Nanobody variants against a bacterial transporter

A phenylalanine in the target's C-terminal loop, preceded by a lysine and an arginine and followed closely by a tryptophan, marks a site that is both aromatic and positively charged. The target is a bacterial transporter, or possibly one domain of it.

Target sequence: MSKEQPNNPLHGVTLEQVVVKLQEHYGWNGLAERIDINCFKSDPSVKSSLKFLRKTQWARDKVEHLYISTFEKRFPWK

Starting nanobody: EVKLVESGGGLVQPGGSLRLSCAASGFTFDFRAMGWYRQTPGKQRDLVADIGSNGDADYGDSVKGRFTISRDNTKNTVYLQMNSLKPEDTAVYYCARPGDDPDDDGFYWGQGTQVTVSS

Structure prediction before any mutation:
């Protein structure tokens, strides 16, 4: 995914950072519940996840979209 | 250039319904939370509803069960369906998007659309 636009939430964010932040937020089990891919279920690690996601665009798209929705700026509720 | 254009406001009787629309352009709509605020004269704008990029919605207590926010990412549009309208819902309704700068609490705003609930 291109990161060159300043308004893109992924601007300046590597795929590794995406996976690390998501894993820290949800845990591997939480990730597996949200995105049904084997690298989050069987012996999950950042390294193995990156290897799979770099080869598999549809999965990378899902992971990146989850990152965007998870960490997006929202409105301040009182 | 970020542009938000509201429509659908008008005069309606208590108990009636209106659907507001906000057409968005100038940014990647799919990646941004969107919200509806309302403002009565002499008061601050109040957050009515918001919707995340994933479709998760939250509502103010006074509108829960009566209002529904939704989005259509194929049309770059966010909606506010308002049912069971009450006179206290009378306000100018604004579409909003969070600002780009993490250090700036500014929002992008539409021009507003008037909703008047009166017999």
């Amino acid at each position: 995914m291109s990161k060159e636009q300043p308004n893109n939430p992924l601007h300046g964010v590597t795929l590794e950072q995406v996976v690390v932040k998501l894993q820290e937020h949800y845990g591997w089990n939480g990730l597996a519940e949200r995105i049904d891919i084997n690298c989050f279920k069987s012996d999950p690690s950042v390294k193995s996840s990156l290897k799979f996601l770099r080869k598999t665009q549809w999965a990378r798209d899902k992971v990146e979209h989850l990152y965007i929705s998870t960490f997006e700026k929202r409105f301040p509720w009182k | 250039e970020v542009k938000l254009v509201e429509s659908g406001g008008g005069l309606v009787q208590p108990g009636g319904s209106l659907r507001l629309s906000c057409a968005a352009s100038g940014f990647t709509f799919d990646f941004r939370a969107m919200g509806w605020y309302r403002q009565t004269p002499g008061k601050q704008r109040d957050l009515v509803a918001d919707i995340g990029s994933n479709g998760d919605a939250d509502y103010g207590d006074s509108v829960k069960g009566r209002f529904t926010i939704s989005r259509d990412n194929t049309k770059n549009t966010v909606y506010l369906q308002m049912n069971s309208l009450k006179p206290e819902d009378t306000a100018v309704y604004y579409c909003a998007r969070p600002g780009d700068d993490p250090d700036d609490d500014g929002f992008y705003w539409g021009q507003g659309t008037q909703v008047t609930v009166s017999s």

Every structure and effect on binding described here is a computed estimate, and none has been measured. Residues are numbered sequentially along each chain, with no antibody numbering scheme.

At the start, target Phe75 lies against the binder's Tyr37, Leu47, Asp50, Ala96, Pro98 and Phe107. Binder Asp50 and Asp58 form salt bridges with target Arg74, while CDR1 reaches the target's N-terminal loop.

The first round, G99D in CDR3, is predicted to leave the complex about as stable as before. The glycine only grazes target Lys73, whereas the aspartate forms a salt bridge with it, as binder Asp104 now does too. The contacts do not explain why this brings no gain, and the starting design stays.

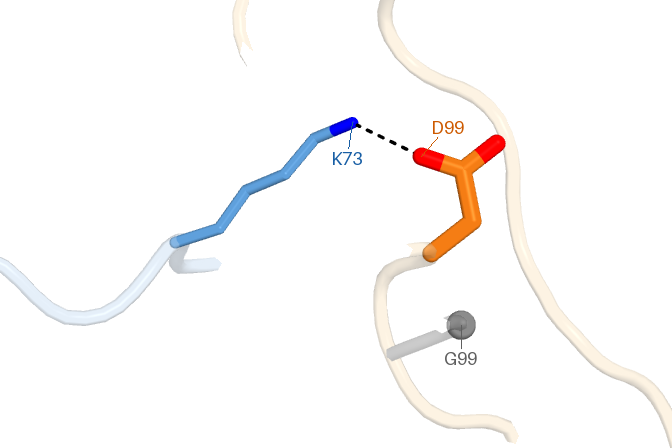
G99D beside target Lys73, with the old side chain in gray, the new one in orange and target residues in blue. In every panel, a dashed line is a polar contact in that particular model; the text goes by what most predictions agree on, which may be fewer bonds.

For the A96E variant, predicted binding strength shrinks greatly. Ala96 in CDR3 rests against target Phe75, and with glutamate there the binder has no reliable placement. A larger, charged side chain probably suits the space around the ring poorly.

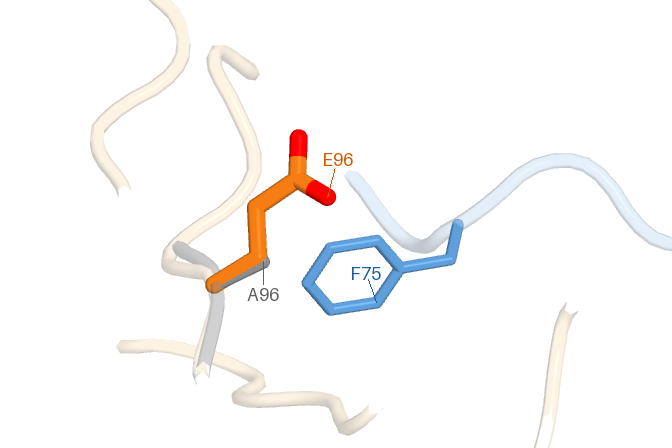
A96E, laid onto the earlier design's pose, with target Phe75.

Owing to S53Y and G99S together, the modelled complex weakens. Ser53 in CDR2 hydrogen-bonds to target Glu72 through both backbone and side chain, while binder Gly99 makes little contact. The variant's pose is uncertain, and neither replacement can be blamed alone.

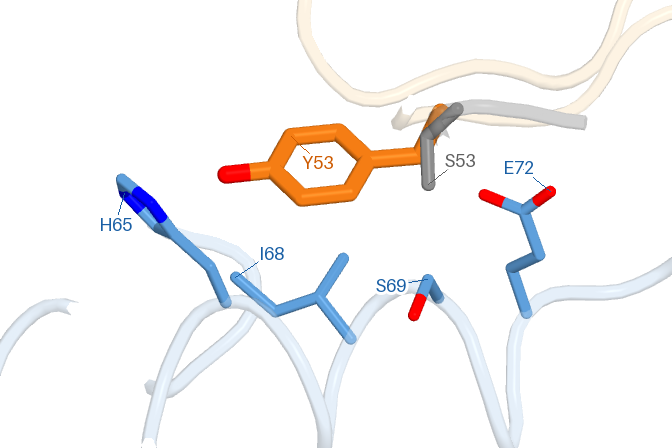
S53Y with target His65, Ile68, Ser69 and Glu72.

Relative to the best design so far, the D58R and A96D variant is expected to bind worse, and it has no dependable pose. Asp58 in CDR2 normally pairs with target Arg74 and touches target Trp77, so arginine may bring repulsion. Binder Asp96 would also put a charge beside target Phe75, and either change could account for the loss.

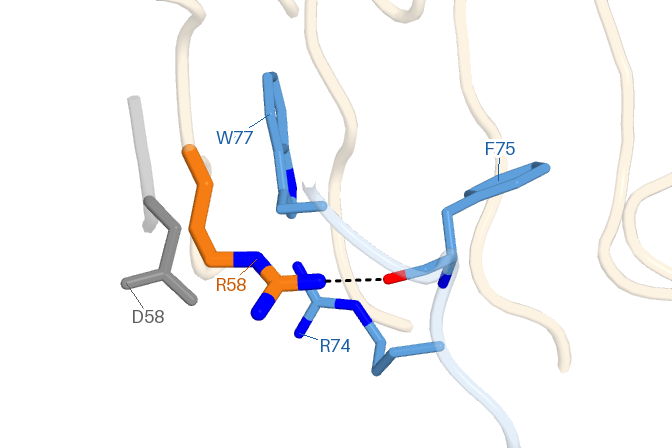
D58R with target Arg74, Phe75 and Trp77.

In the presence of S53H, predicted binding appears diminished. The serine's hydrogen bonds to target Glu72 give way to an uncertain pose. This round isolates binder position 53 and suggests that a ring is too bulky so near the end of the target's helix.

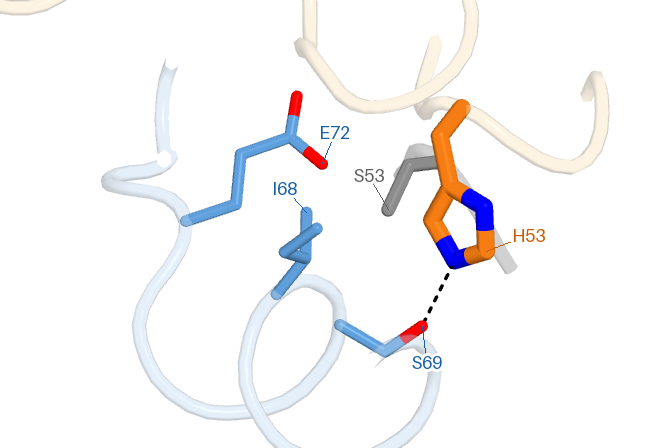
S53H with target Ile68, Ser69 and Glu72.

The computed outcome of R32Y with G106E is a much more stable complex. Arg32 in CDR1 offers a hydrogen bond to the backbone of target Asn7. Tyrosine instead lies against target Asn7 and Pro9 and bonds to the backbone of target Asn8. Nearby, binder Thr28 gains a backbone bond to target Asn7, binder Asp30 bonds to target His65, and binder Phe31 reaches target Leu10, although binder Ala33 loses its bond to target Glu72.

In CDR3, Gly106 has no steady contact, and glutamate only brushes target Lys73. The contacts therefore point to the tyrosine, whose flat ring suits a proline, but no variant separates the two replacements. Both are carried forward.

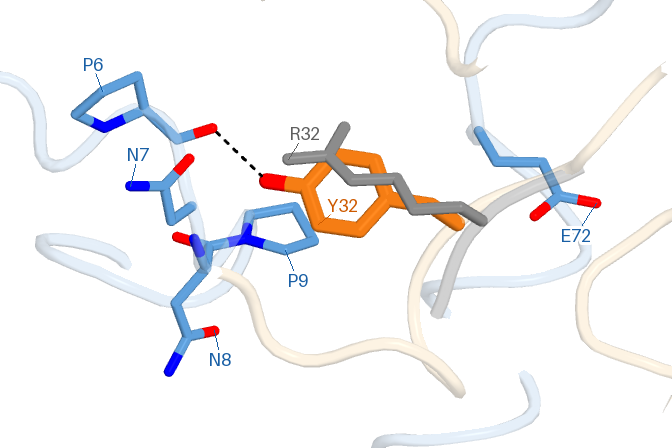
R32Y with target Pro6, Asn7, Asn8, Pro9 and Glu72.

For the D50Y and P102S variant, predicted binding strength falls sharply. Tyrosine in CDR2 still touches target Phe75 and Trp77, but lacks the aspartate's salt bridge to target Arg74 and its hydrogen bond to the tryptophan. Binder Asp58 loses its salt bridge too. In CDR3, Ser102 gives up only a faint contact with target Lys73, so the lost charge pairs are the likelier cause.

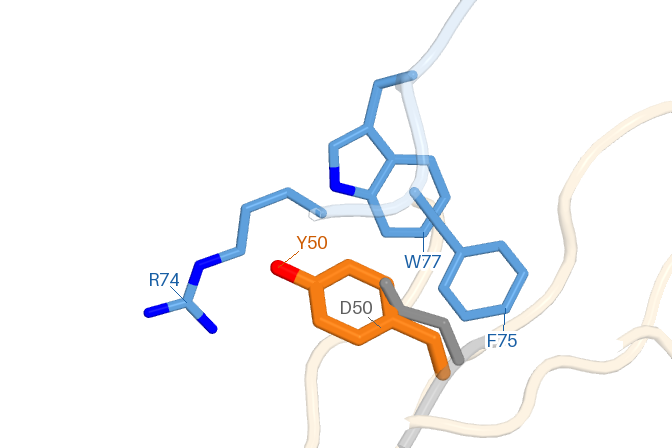
D50Y with target Arg74, Phe75 and Trp77.

Owing to F107I, the modelled complex strengthens. Phe107 in CDR3 touches target Phe75 and Pro76, and isoleucine keeps only the first. The gains lie elsewhere: binder Tyr32 meets target Asn8, binder Ala33 meets target Arg74, and binder Asp100 bonds to the backbone of target Asn7. A smaller hydrophobic side chain may let the loops settle closer. F107I is kept.

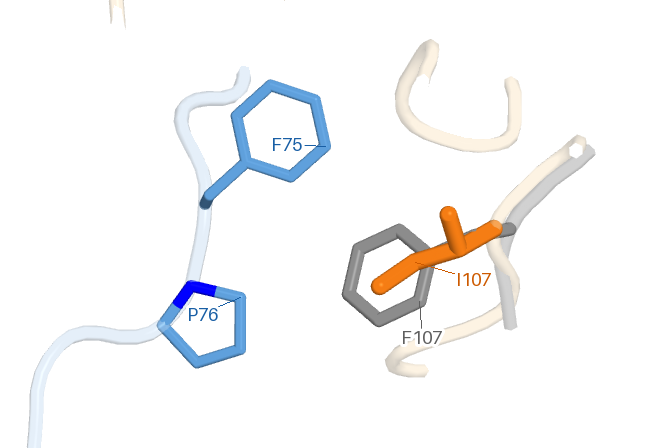
F107I with target Phe75 and Pro76.

Relative to the best design so far, S53T with R97S is predicted to bind far worse. Binder Thr53 keeps the serine's bonds to target Glu72 and adds packing. In CDR3, Ser97 loses the arginine's hydrogen bond to target Asn7 and merely skims target Phe75, while CDR1 loses contacts with target Asn7 and Leu10. This suggests that binder Arg97 helps hold the target's N-terminal loop, though the threonine may share the blame.

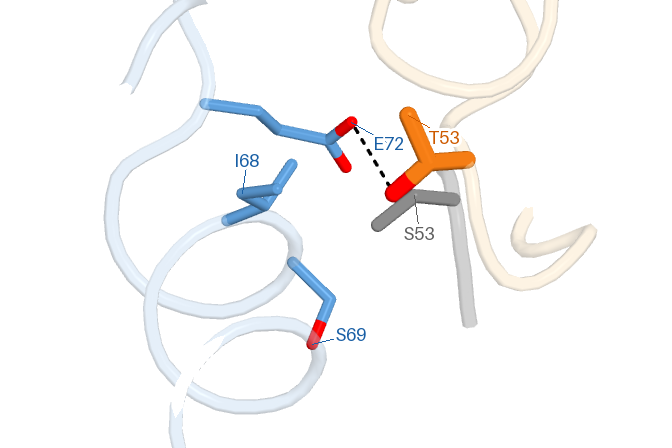
S53T with target Ile68, Ser69 and Glu72.

In the presence of D100N, computed binding appears reduced. Asp100 in CDR3 touches target Pro6 and hydrogen-bonds to target Gln5 and the backbone of target Asn7, while asparagine hardly engages this stretch. The two are similar in size, so the carboxylate's greater strength as a hydrogen-bond acceptor may be what matters.

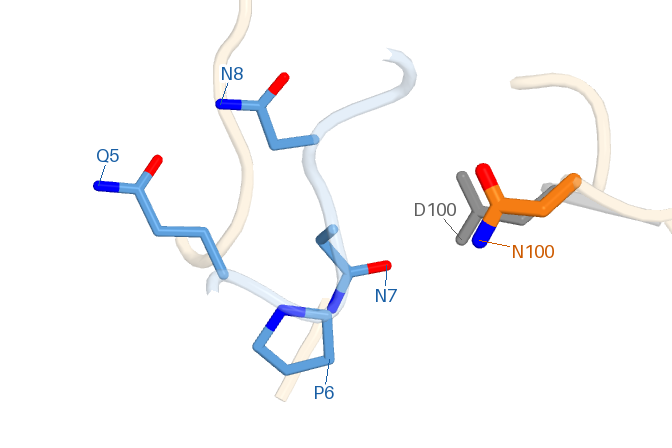
D100N with target Gln5, Pro6, Asn7 and Asn8.

The predicted outcome of N54H is a greatly destabilized complex. Either side chain at this CDR2 position rests on target Ser69. With histidine, however, binder Asp56 approaches the like charge of target Glu72, even as it pairs with target Arg74, and CDR1 loses several contacts. The ring may be shifting the binder.

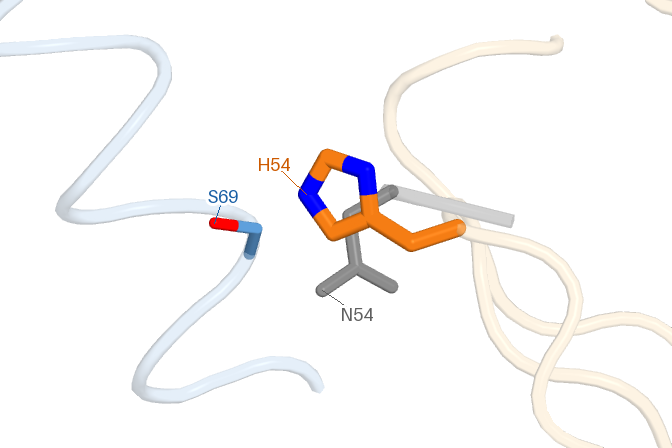
N54H with target Ser69.

For the G52Q and D56E variant, expected binding strength drops steeply. In CDR2, Gln52 turns the glycine's faint contact with target Arg74 into packing and a hydrogen bond, while Glu56 loses the aspartate's backbone bond to that arginine. Binder Asp50 and Asp58 both lose their salt bridges, for which a neutral hydrogen bond is probably a poor exchange.

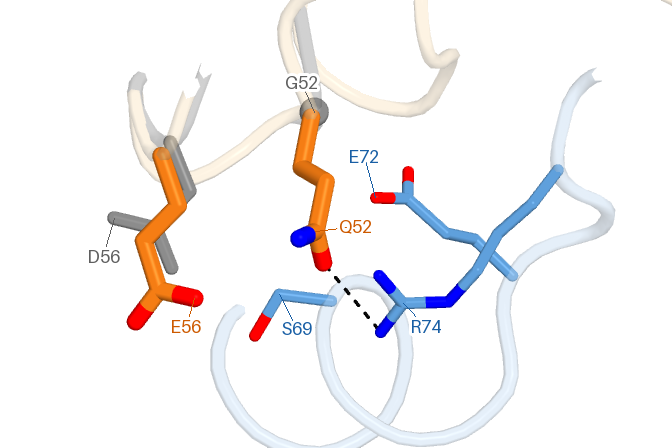
G52Q and D56E with target Ser69, Glu72 and Arg74.

Owing to G99D, now made alongside R32Y, G106E and F107I, the modelled complex strengthens. The glycine's backbone bond to target Lys73 gives way to a salt bridge, and the aspartate also touches and hydrogen-bonds to target Gln5, though binder Ala33 and Asp56 let go of target Arg74. The glutamine contact is absent in the first round, so the intervening replacements may have brought it within reach. G99D is carried forward.

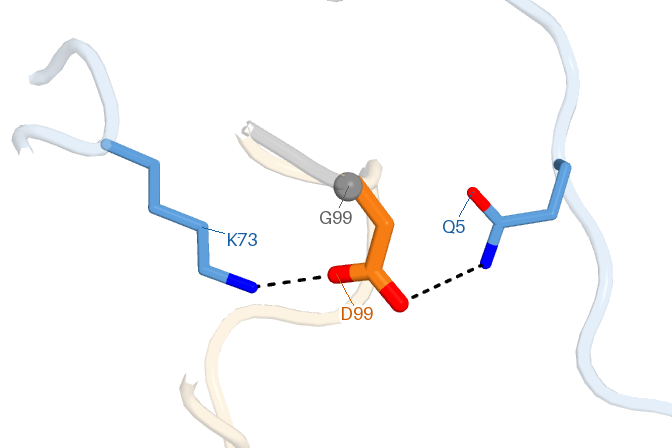
G99D with target Gln5 and Lys73.

Relative to the best design so far, T28H is predicted to bind about the same. Thr28 in CDR1 makes a backbone-to-backbone bond with target Asn7, which histidine scarcely contacts. That bond alone seems dispensable, but the threonine stays.

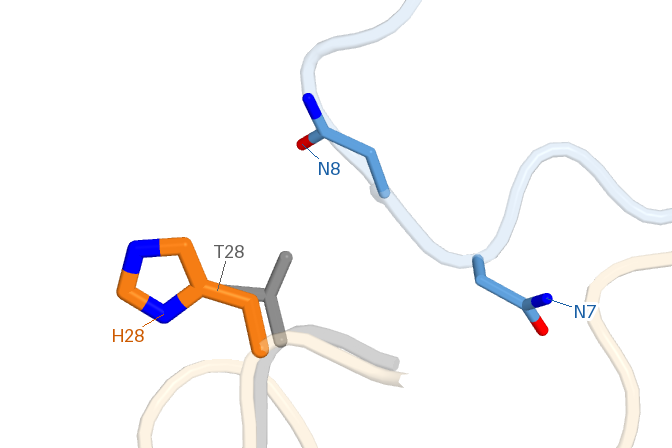
T28H with target Asn7 and Asn8.

In the presence of D101S, modelled binding appears unaffected. Serine in CDR3 loses the salt bridge to target Lys3 but still lies against it and keeps the backbone bond to target Lys73. A new hydrogen bond to target Gln5 may compensate. The aspartate is retained.

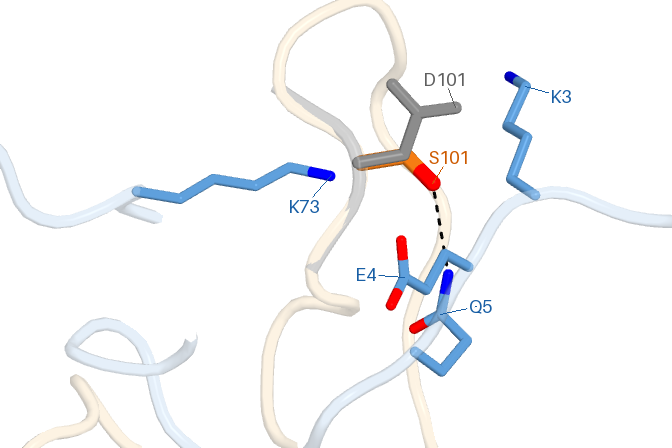
D101S with target Lys3, Glu4, Gln5 and Lys73.

The computed outcome of N54L is a less stable complex. Leucine touches target Ser69 as asparagine does, but binder Asp30 loses its bond to target His65. As with histidine, binder Asp56 pairs with target Arg74 while nearing target Glu72, which suggests that extra bulk here rearranges CDR2.

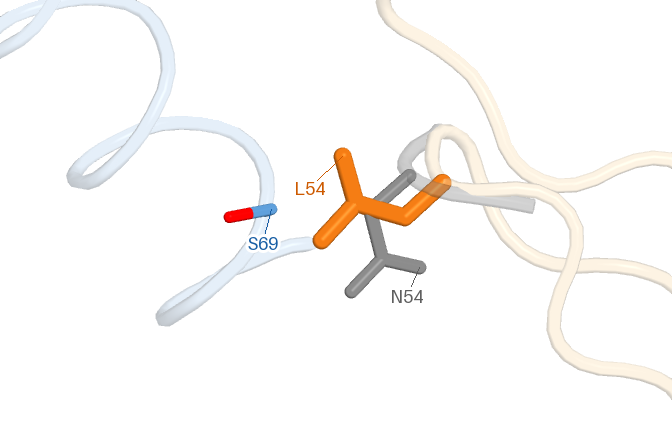
N54L with target Ser69.

For the M34W variant, predicted binding strength shrinks greatly. Neither side chain at this CDR1 position has much contact with target Phe75. The position usually faces the nanobody's core, so tryptophan may distort the loop from beneath. In keeping with that, binder Asp30, Phe31 and Tyr32 each lose a contact, although the latter two find others.

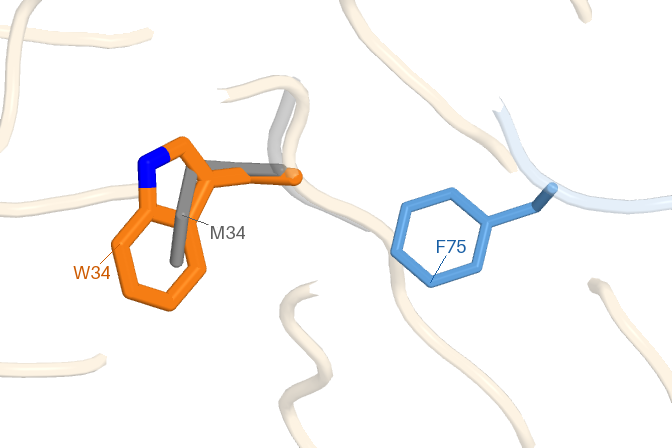
M34W with target Phe75.

Owing to D99T, the modelled complex weakens. Threonine hydrogen-bonds to target Lys73 but loses the salt bridge and the hold on target Gln5. Binder Asp104 also loses its salt bridge to the lysine. A neutral polar group seems to do only part of the aspartate's work.

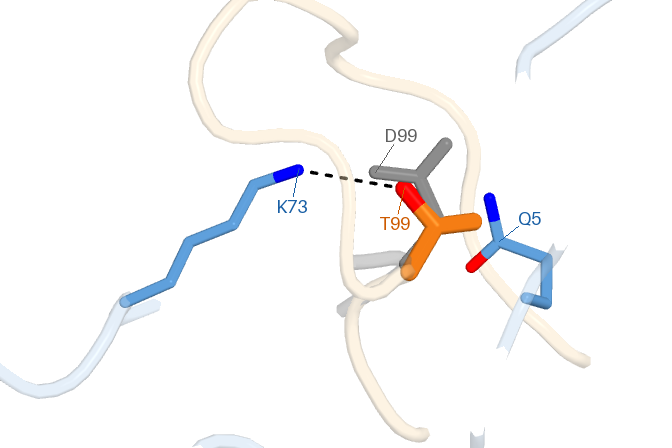
D99T with target Gln5 and Lys73.

Relative to the best design so far, D99P is expected to bind far worse. Proline loses target Gln5 and only grazes target Lys73, and binder Asp100 loses its backbone bond to the glutamine. Besides lacking a charge, proline restricts the backbone and probably bends CDR3 out of shape.

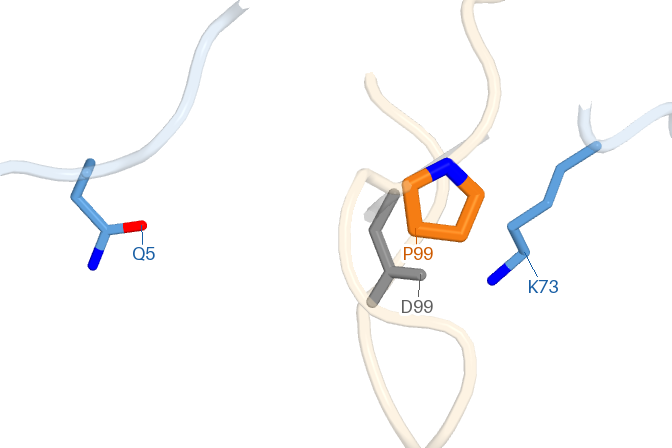
D99P with target Gln5 and Lys73.

The best design overall carries R32Y, G99D, G106E and F107I. It is predicted to bind far better than the start, with a confidently modelled interface.

Final sequence: EVKLVESGGGLVQPGGSLRLSCAASGFTFDFYAMGWYRQTPGKQRDLVADIGSNGDADYGDSVKGRFTISRDNTKNTVYLQMNSLKPEDTAVYYCARPDDDPDDDEIYWGQGTQVTVSS

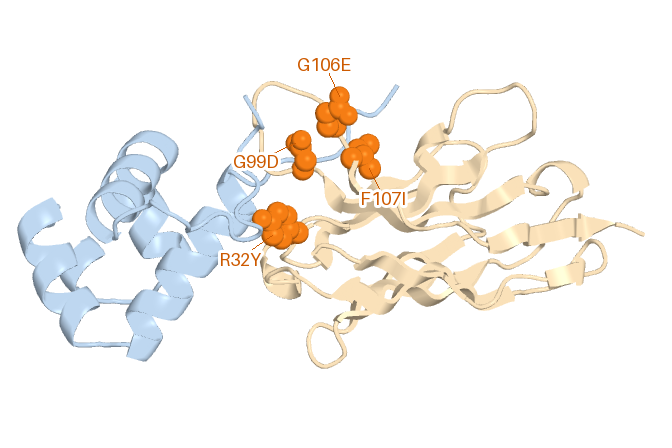
The whole final complex, with the target in pale blue, the binder in pale orange and the side chains that differ from the start as orange spheres.

The predictions favor a binder that holds both terminal loops of this target. Around target Phe75 they favor the binder's Tyr37, Leu47 and Pro98, a small uncharged residue at 96, and isoleucine over phenylalanine at 107. The neighboring positive charges call for aspartates, at binder positions 50 and 58 for target Arg74 and at 99 and 104 for target Lys73. The target's N-terminal loop is best held by aromatic rings at binder positions 31 and 32, together with Arg97 and Asp100, and binder Asp99 helps in the setting where it also reaches target Gln5.

Binder positions 28 and 101 tolerate the replacements tried. The predictions disfavor bulkier side chains at 34, 53 and 54, a neutral residue at 100, and threonine or especially proline at 99. They also count against an acid at 96 and, judging from paired replacements, changes that break the salt bridges to target Arg74.